Mutations in an antibody Fv designed against a YHS domain-containing protein

The target is a YHS domain-containing protein from Planctomycetia.

Target sequence: MLLLTATITGCGETDQTTTAPSVTAPVEATPMSFANSECPIMGGEPTEELTAEYDGKTIGFCCEGCPEKWAALSDEEKAEKFEEVKE

Starting Fv, with each chain numbered sequentially: VH: QVQLKQSGPGLVAPSQSLSITCTVSGFSLTKNDVSWVRQPPGKGLEWLGVIEDAGFTYYNSALKSRLTISKDNSKSQVFLKMNSLQSEDTARYYCASRKFGSYDKNYWGQGTSVTVSA VL: DVLMTQSPLSLPVSLGDQASISCRSSQSLLDRNGGDFIEWYLQKPGQSPKLLIYKVSNRASGVPNRFSGSGSGTDFTLKISRVEAEDLGVYYCFQFDVDQHTFGGGTKLEIK

Modelled complex:
């Protein structure tokens, strides 16, 4: 089950909600599992509201601005930062 | 042991540029951030900017049009350049470092006293 | 920009007194960095600043337990339970997030 998280903070755009979910979709357990113990940008506690996908894994971030900065890193830089915080 | 050694001119003419070098030892600039901080005589600390391990720079918004921070990882050197100096830029300039994610300690240079002579 | 306002600007004490120094941010830090990235520094006369407290309340290596930090949101406090002569100098709070790093204005701790 894919959650839509495409809200862009500070843009003033209308909320992007999907149409009503299918009534036949199973209820999934809420994932809390991050591949990282600490935010790879600031070292703070990861939150479910701020995430990115990396190498098939979910990365959690602690702060506004952290996901954007993560996205701007090269693949090599991401690998180095992830090694410091991976579980 | 970790050391940050600063060098640069102590006297700068008005409207000229300041260049200070921070040479680091005991750690790698590819795994550590370096910040610049200044302190005018008798006044408080003012953060100027940072160059991060990955090379991103961030600057004090009030000063960013005059500041450039750069580094040479292979020479273990971080550079501060500030343009258009005036008398109010007279201060002691520090570099300081910490390893990413290691907030329990950091290291400071001894500072460089810079006087802008009217 | 986030501004950090310290009070008092000057704090005269006798040795053995408790001292309390306040730092207030212009915006809630919970929204910017989770409220965790507050530091306190001591600068003794003629020296570079030295880290005392990191992440609001954790003492840096070698810092005596008479120093304690607390606070959240906009209000942060450094306390010294019993001031010693080696504690004299100027105290600065410091906040940082991804791109903004700000010192407070400083509080001078001095003997009356």
């Amino acid at each position: 089950m894919l959650l839509l998280t495409a809200t862009i903070t500070g843009c003033g755009e209308t909320d992007q909600t999907t149409t009503a979910p299918s009534v036949t979709a199973p209820v999934e357990a809420t994932p809390m599992s991050f591949a990282n113990s600490e935010c790879p940008i600031m070292g703070g506690e990861p939150t479910e509201e701020l995430t990115a996908e990396y190498d098939g894994k979910t990365i959690g971030f602690c702060c506004e601005g952290c996901p954007e900065k993560w996205a701007a890193l090269s693949d090599e830089e991401k690998a180095e930062k992830f090694e410091e915080v991976k579980e | 042991q970790v050391q940050l050694k600063q060098s640069g001119p102590g006297l700068v003419a008005p409207s000229q540029s300041l260049s200070i070098t921070c040479t680091v030892s005991g750690f790698s600039l590819t795994k550590n951030d370096v910040s610049w901080v200044r302190q005018p005589p008798g006044k408080g600390l003012e953060w100027l900017g940072v160059i991060e391990d990955a090379g991103f720079t961030y600057y004090n918004s009030a000063l960013k049009s005059r500041l450039t921070i750069s580094k040479d990882n292979s020479k273990s050197q971080v550079f501060l350049k500030m343009n258009s100096l005036q008398s109010e830029d007279t201060a002691r300039y520090y570099c300081a470092s910490r390893k990413f994610g290691s907030y329990d300690k950091n290291y400071w240079g001894q500072g460089t006293s810079v006087t802008v002579s009217a | 920009d986030v501004l950090m306002t310290q009070s008092p600007l000057s704090l005269p004490v006798s040795l053995g007194d408790q001292a309390s120094i306040s730092c207030r941010s212009s915006q809630s830090l919970l929204d910017r960095n989770g409220g965790d990235f507050i530091e306190w520094y001591l600068q003794k006369p003629g020296q570079s600043p030295k880290l005392l407290i990191y992440k609001v309340s954790n003492r840096a290596s070698g810092v005596p337990n008479r120093f304690s930090g607390s606070g959240s949101g906009t209000d942060f406090t450094l306390k010294i339970s019993r001031v010693e002569a080696e504690d004299l100098g100027v105290y600065y709070c410091f906040q940082f997030d991804v791109d903004q790093h700000t010192f407070g204005g400083g509080t001078k701790l001095e003997i009356k």

All structures and rankings here come from computational prediction, and none reflects a measurement of binding.

Variant 1. Light-chain R32->S shortens a CDR-L1 arginine that only grazes target C63 and E64. The variant ranks level with the starting design, which remains the parent sequence. Serine makes the same faint contacts, so the arginine's length and positive charge appear to contribute little.

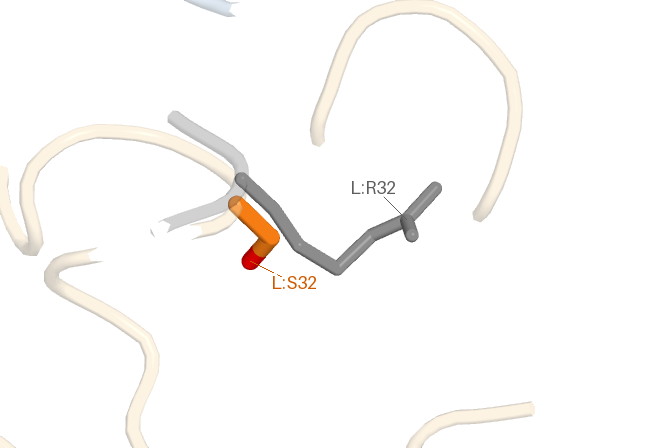
Light-chain R32->S, with the old side chain in gray and the new one in orange; target residues, blue in these close-ups, are too distant to appear here. Only one of the repeated predictions is pictured each time, with dashes for its possible hydrogen bonds; some don't hold up in repeat predictions, and the text doesn't count them.

Variant 2. Light-chain R32->L puts a hydrophobic side chain in place of the same arginine at the edge of target C63 and E64. Again the ranking is essentially unchanged, and the parent sequence stands. Leucine has no consistent contact with the target, which probably explains why its chemistry matters so little.

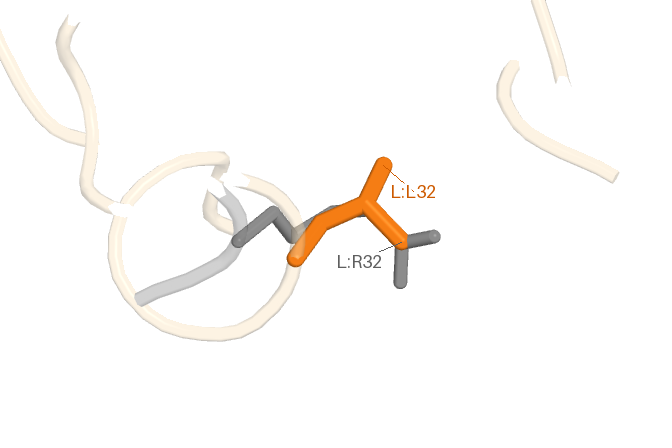
Light-chain R32->L, with no target residue near enough to be drawn.

Variant 3. Light-chain R32->L is now paired with N33->G, which removes a neighboring CDR-L1 side chain that brushes target C63. This pair ranks higher and becomes the parent sequence. L32 lies lightly against target C63, and G33 against C62 and C63. In CDR-H3, heavy-chain Y103 trades its hydrogen bond to the backbone of target M42 for one to E38. Since R32->L alone is neutral, the gain points to N33->G, by itself or together with the leucine. The loop may settle differently without the asparagine, but such faint contacts offer no firm explanation.

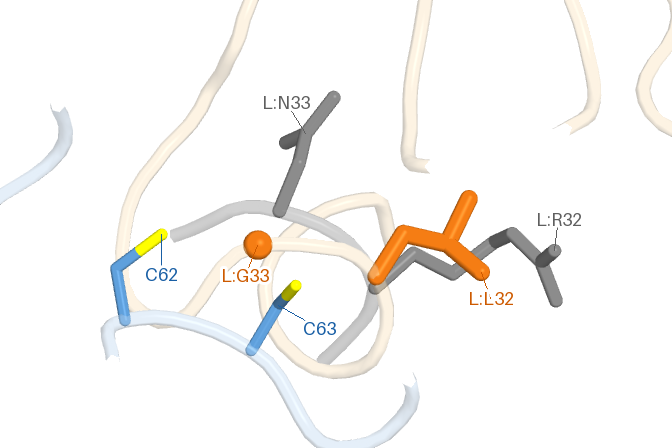
Light-chain N33->G and R32->L beside target C62 and C63.

Variant 4. Heavy-chain F100->L is combined with light-chain K55->G, D97->E and V98->I. In the parent sequence, F100 of CDR-H3 rests against target P40, M42, G43, E84 and V85, while K55 of CDR-L2 hydrogen-bonds to the backbone of target G43. In CDR-L3, D97 grazes target M42, and V98 contacts M42 and G65. The variant ranks far lower and is discarded. No reliable binding arrangement is predicted. Losing both an aromatic ring and a hydrogen bond at the same target loop is a plausible cause, although the four mutations cannot be separated.

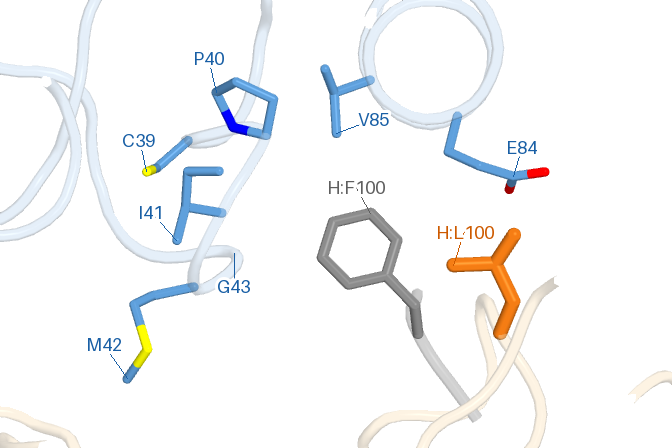
Heavy-chain F100->L, overlaid on the parent sequence's pose, with target C39, P40, I41, M42, G43, E84 and V85.

Variant 5. Heavy-chain Y103->Q replaces the CDR-H3 tyrosine that hydrogen-bonds to target E38 and lies against G43. It ranks lower, so tyrosine stays. Glutamine only skims target E38 and M42, and the Fv changes position. Although an amide can form hydrogen bonds, it probably lacks the reach and the flat, rigid surface that suit tyrosine to this loop.

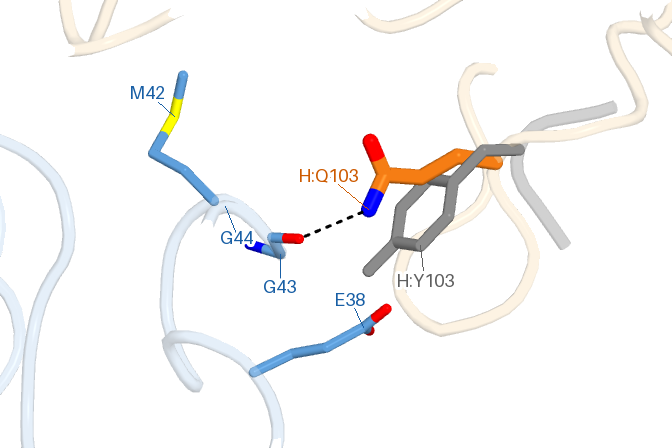
Heavy-chain Y103->Q near target E38, M42, G43 and G44.

Variant 6. Light-chain V98->L lengthens a CDR-L3 side chain that sits against target M42 and G65. The result ranks higher, and leucine enters the parent sequence. L98 keeps those contacts and also reaches C66 in the target helix. The heavy chain gains contacts too: F56 with target K69, F100 with K81, and Y103 with E38. Leucine branches one carbon farther from the backbone than valine does, and that shape may fit better between the M42 loop and the helix.

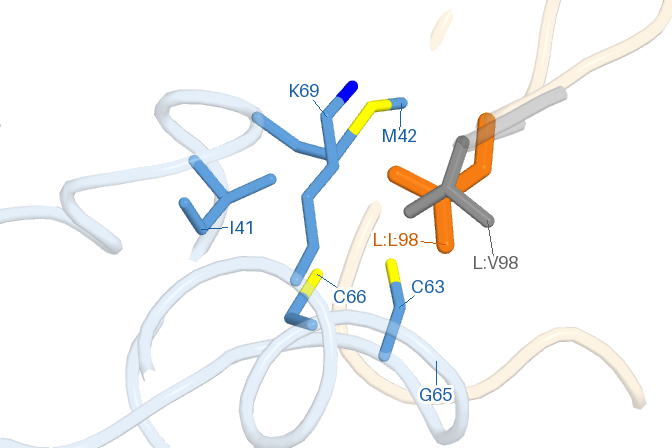
Light-chain V98->L among target I41, M42, C63, G65, C66 and K69.

Variant 7. Heavy-chain D53->I substitutes a hydrophobic residue for the CDR-H2 aspartate that forms a salt bridge with target K81. The variant ranks much lower and is dropped. Isoleucine leans on target L73 instead, and the Fv moves, pulling heavy-chain F100 away from target P40, E84 and V85. New interactions, including a salt bridge from heavy-chain K99 to target E84, do not compensate. The pairing of D53 with K81 likely helps hold the neighboring loops in register.

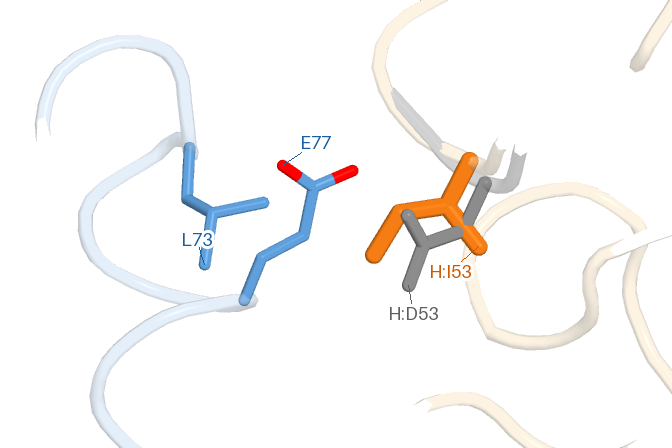
Heavy-chain D53->I with target L73 and E77, the earlier binder being overlaid on the new pose.

Variant 8. Heavy-chain F100->V shrinks the CDR-H3 side chain that now spans target P40, K81, E84 and V85. A large drop in rank follows, and phenylalanine is retained. Valine makes only glancing contact with target I41 and K81, while heavy-chain Y103 turns from target E38 to M42. Hydrophobic character alone seems insufficient here: a short, branched side chain cannot cover the surface that the ring covers between the target's loop and helix.

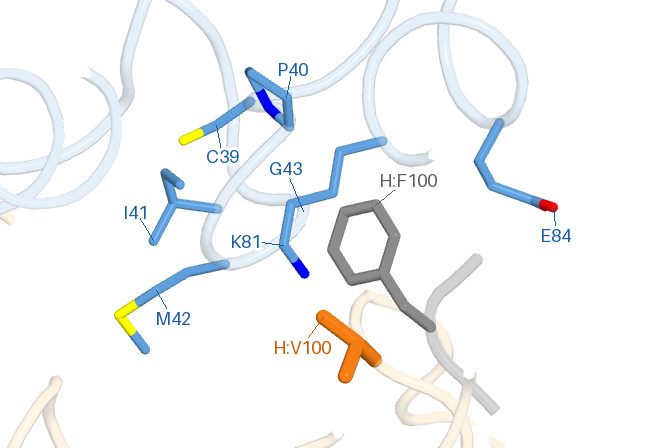
Heavy-chain F100->V with target C39, P40, I41, M42, G43, K81 and E84.

Variant 9. Heavy-chain T57->I, F100->V and Y103->Q accompany light-chain L98->V. T57, in CDR-H2, has no consistent target contact. F100 covers target P40, K81, E84 and V85, Y103 engages E38 and G43, and L98 meets M42, G65 and C66. This combination ranks lower and is not kept. In the altered pose, I57 remains clear of the target, V100 and Q103 make only faint contacts, and V98 no longer reaches target C66. These losses agree with the earlier single mutations, but they do not explain why the drop is milder than for F100->V alone.

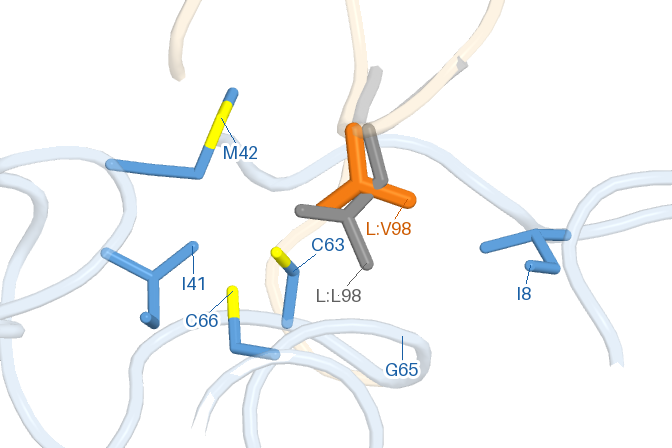
Light-chain L98->V with target I8, I41, M42, C63, G65 and C66, the earlier binder being overlaid on the new pose.

Variant 10. Heavy-chain A54->W, K99->H and F100->N are made together with light-chain D97->I. A54 of CDR-H2 lies against target E77, K99 of CDR-H3 has no lasting contact, F100 covers the patch from P40 to V85 described above, and D97 grazes M42. The variant ranks far below the parent sequence and is set aside. The prediction yields no dependable complex. Loss of the F100 ring is a reasonable suspect, given variant 8, but tryptophan might also crowd target E77, and no single mutation can be blamed.

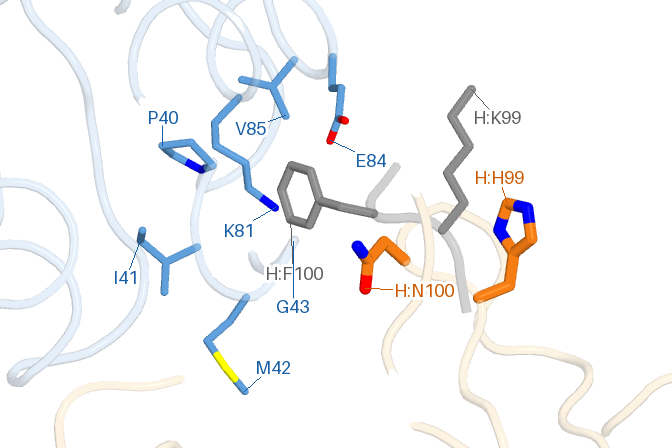
Heavy-chain F100->N and K99->H with target P40, I41, M42, G43, K81, E84 and V85.

Variant 11. Heavy-chain G101->L joins light-chain D31->E, G33->R and G35->D. G101 of CDR-H3 brushes target E84. In CDR-L1, G33 brushes target C62, while D31 and G35 make no regular contact. The variant ranks higher, and all four mutations are carried forward. L101 now rests on target M42, and R33 lies against C62 and hydrogen-bonds to its backbone; E31 and D35 stay out of contact. As the Fv repositions, heavy-chain Y103 switches from target E38 back to the M42 backbone, and F100 releases P40 and V85. Giving two glycine positions side chains that reach the target may account for the gain, though neither is tested alone.

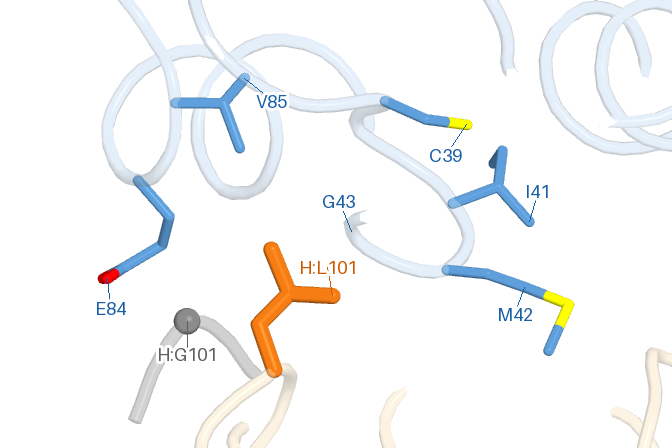
Heavy-chain G101->L with target C39, I41, M42, G43, E84 and V85.

Variant 12. Heavy-chain E52->W is paired with light-chain F37->V. E52 of CDR-H2 forms a salt bridge with target K69, and F37 of CDR-L1 presses against target M42. The pair ranks lower, leaving the parent sequence unchanged. W52 contacts target M42, whereas V37 falls out of contact. The Fv shifts, and heavy-chain L101 loses its contact with M42 as Y103 loses its hydrogen bond there. Heavy-chain F100 moves onto P40 and M42, and heavy-chain K31 pairs with target E84, but these gains apparently cannot offset the losses. Either mutation could be responsible.

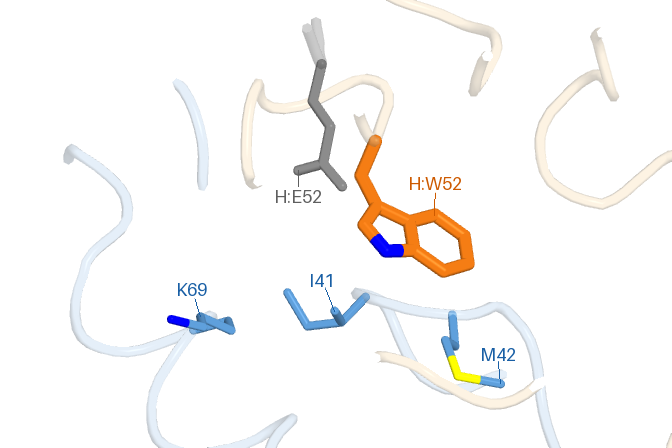
Heavy-chain E52->W near target I41, M42 and K69.

Variant 13. Heavy-chain Y58->L replaces a CDR-H2 tyrosine that both lies along target K69 and hydrogen-bonds to it. Leucine ranks lower and is not adopted. It makes no sustained contact with the target. Tyrosine probably suits lysine because its ring can support the aliphatic stem while its hydroxyl accepts a hydrogen bond, a combination that leucine cannot offer.

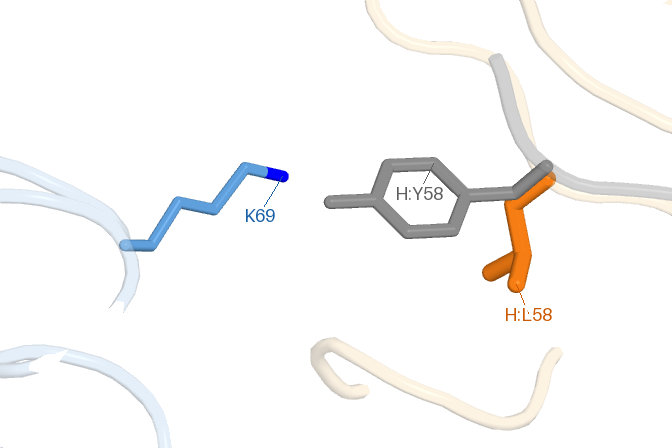
Heavy-chain Y58->L beside target K69.

Variant 14. Light-chain L98->D places a negative charge where leucine contacts target M42, C63, G65 and C66. The rank holds about steady, and the parent sequence keeps leucine. Aspartate retains contact with target C63 and G65 and adds a backbone hydrogen bond with K69, while heavy-chain Y58 loses its hydrogen bond to that lysine. The polar gain may roughly balance the losses. Aspartate also branches at the same carbon as leucine, so shape may matter more here than hydrophobicity.

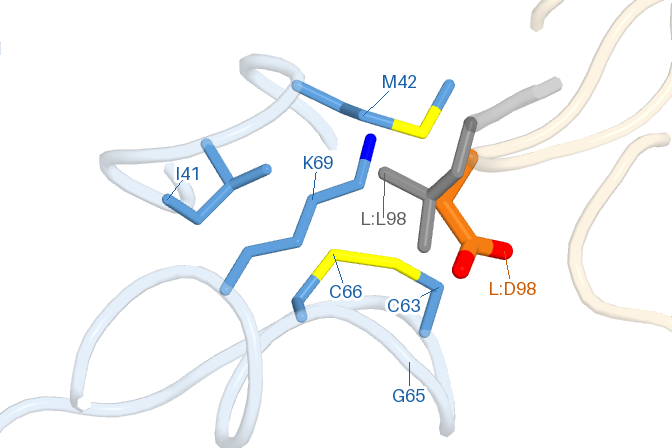
Light-chain L98->D among target I41, M42, C63, G65, C66 and K69.

Variant 15. Heavy-chain F100->M is combined with light-chain F37->R, K55->S and F96->I. F100 contacts target K81 and E84, and K55 skims E38 and G43. Both F37 and the CDR-L3 residue F96 lie against target M42. The variant ranks far lower and is abandoned. No trustworthy pose emerges. Methionine packs well against aromatic rings, so removing two from around M42, along with the ring at heavy-chain 100, plausibly dismantles the center of the interface. Their individual shares are unknown.

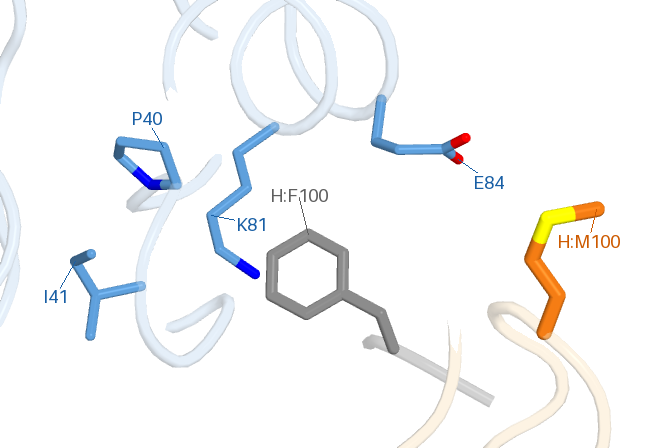
Heavy-chain F100->M, overlaid on the parent sequence's pose, with target P40, I41, K81 and E84.

Variant 16. Heavy-chain Y103->Q is repeated in the current parent sequence, where the tyrosine hydrogen-bonds to the backbone of target M42. Once more it ranks lower, and tyrosine remains. Glutamine has no stable contact, and the Fv shifts so that heavy-chain L101 leaves target M42 and F56 leaves A72. Light-chain D35 gains contact with target G44 and a hydrogen bond to the E45 backbone, but also approaches the like charge of E45. Tyrosine thus seems to steady the pose whether its partner is E38 or M42.

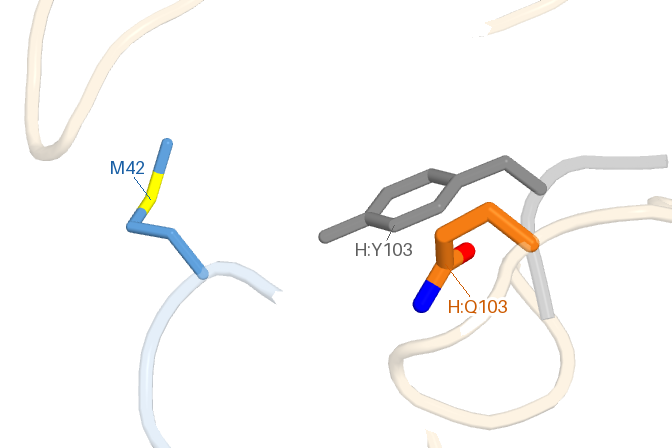
Heavy-chain Y103->Q beside target M42.

Variant 17. Light-chain D36->Q removes a negative charge from a CDR-L1 position that has no persistent target contact. The variant ranks higher and is adopted. Glutamine does not engage the target either, but the pose adjusts: heavy-chain L101 reaches target G43, light-chain E31 meets C63, and light-chain L32 meets T47. The effect appears indirect, perhaps through a change in loop shape or reduced repulsion from this acidic target.

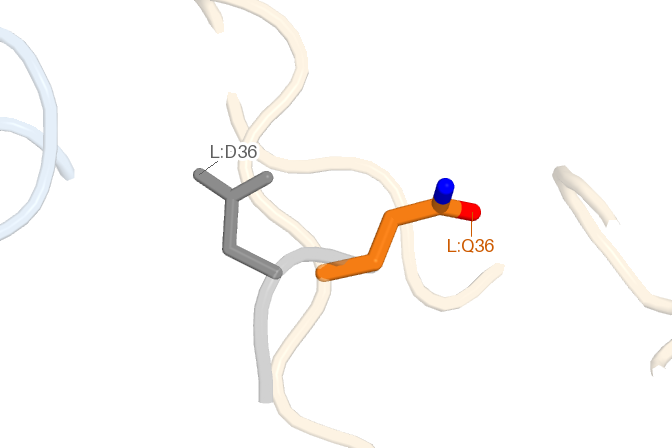
Light-chain D36->Q, with no target residue near enough to be drawn.

Variant 17 is the best design overall. It ranks far higher than the starting Fv, and its interface is predicted with confidence. It differs from the start by heavy-chain G101->L and light-chain D31->E, R32->L, N33->R, G35->D, D36->Q and V98->L.

Final sequence: VH: QVQLKQSGPGLVAPSQSLSITCTVSGFSLTKNDVSWVRQPPGKGLEWLGVIEDAGFTYYNSALKSRLTISKDNSKSQVFLKMNSLQSEDTARYYCASRKFLSYDKNYWGQGTSVTVSA VL: DVLMTQSPLSLPVSLGDQASISCRSSQSLLELRGDQFIEWYLQKPGQSPKLLIYKVSNRASGVPNRFSGSGSGTDFTLKISRVEAEDLGVYYCFQFDLDQHTFGGGTKLEIK

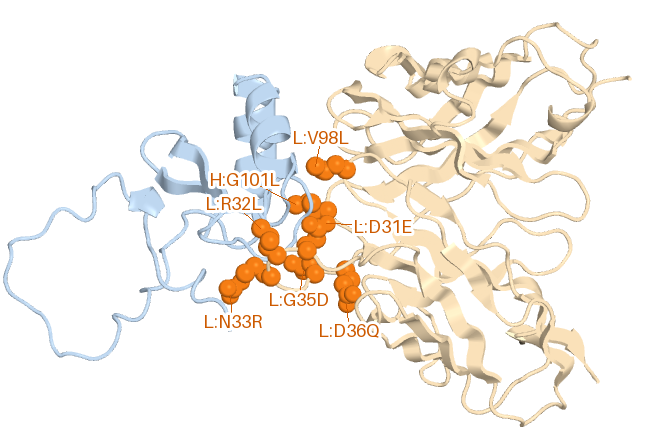
The final complex, with the target in pale blue, the binder in pale orange and the side chains that differ from the start as orange spheres.

The predictions favor a binder that surrounds target M42 with aromatic and aliphatic side chains, here light-chain F37, F96 and L98 and heavy-chain L101 and Y103. Tyrosine is preferred to glutamine at heavy-chain 103, where it hydrogen-bonds to the target loop. At light-chain 98, leucine outranks valine, and aspartate is tolerated. Heavy-chain 100 does best with phenylalanine against target K81 and E84.

Along the target's helices, the favored designs pair lysines with acids: heavy-chain D53 with K81, and E52 with K69, which Y58 also supports. Single mutations back the roles of D53 and Y58, whereas E52 is tested only in combination. Heavy-chain A54 and F56 complete this side against target E77, A72 and L73.

CDR-L1 offers more room for change. In the final model, light-chain R33 forms a salt bridge with target E45, D35 hydrogen-bonds to the E45 backbone, and L32 rests on T47 and L50, with glutamine favored over aspartate at position 36. The predictions argue against exchanging the interface's aromatic rings for smaller or more flexible side chains, and against giving up a salt bridge to a target lysine for a hydrophobic contact.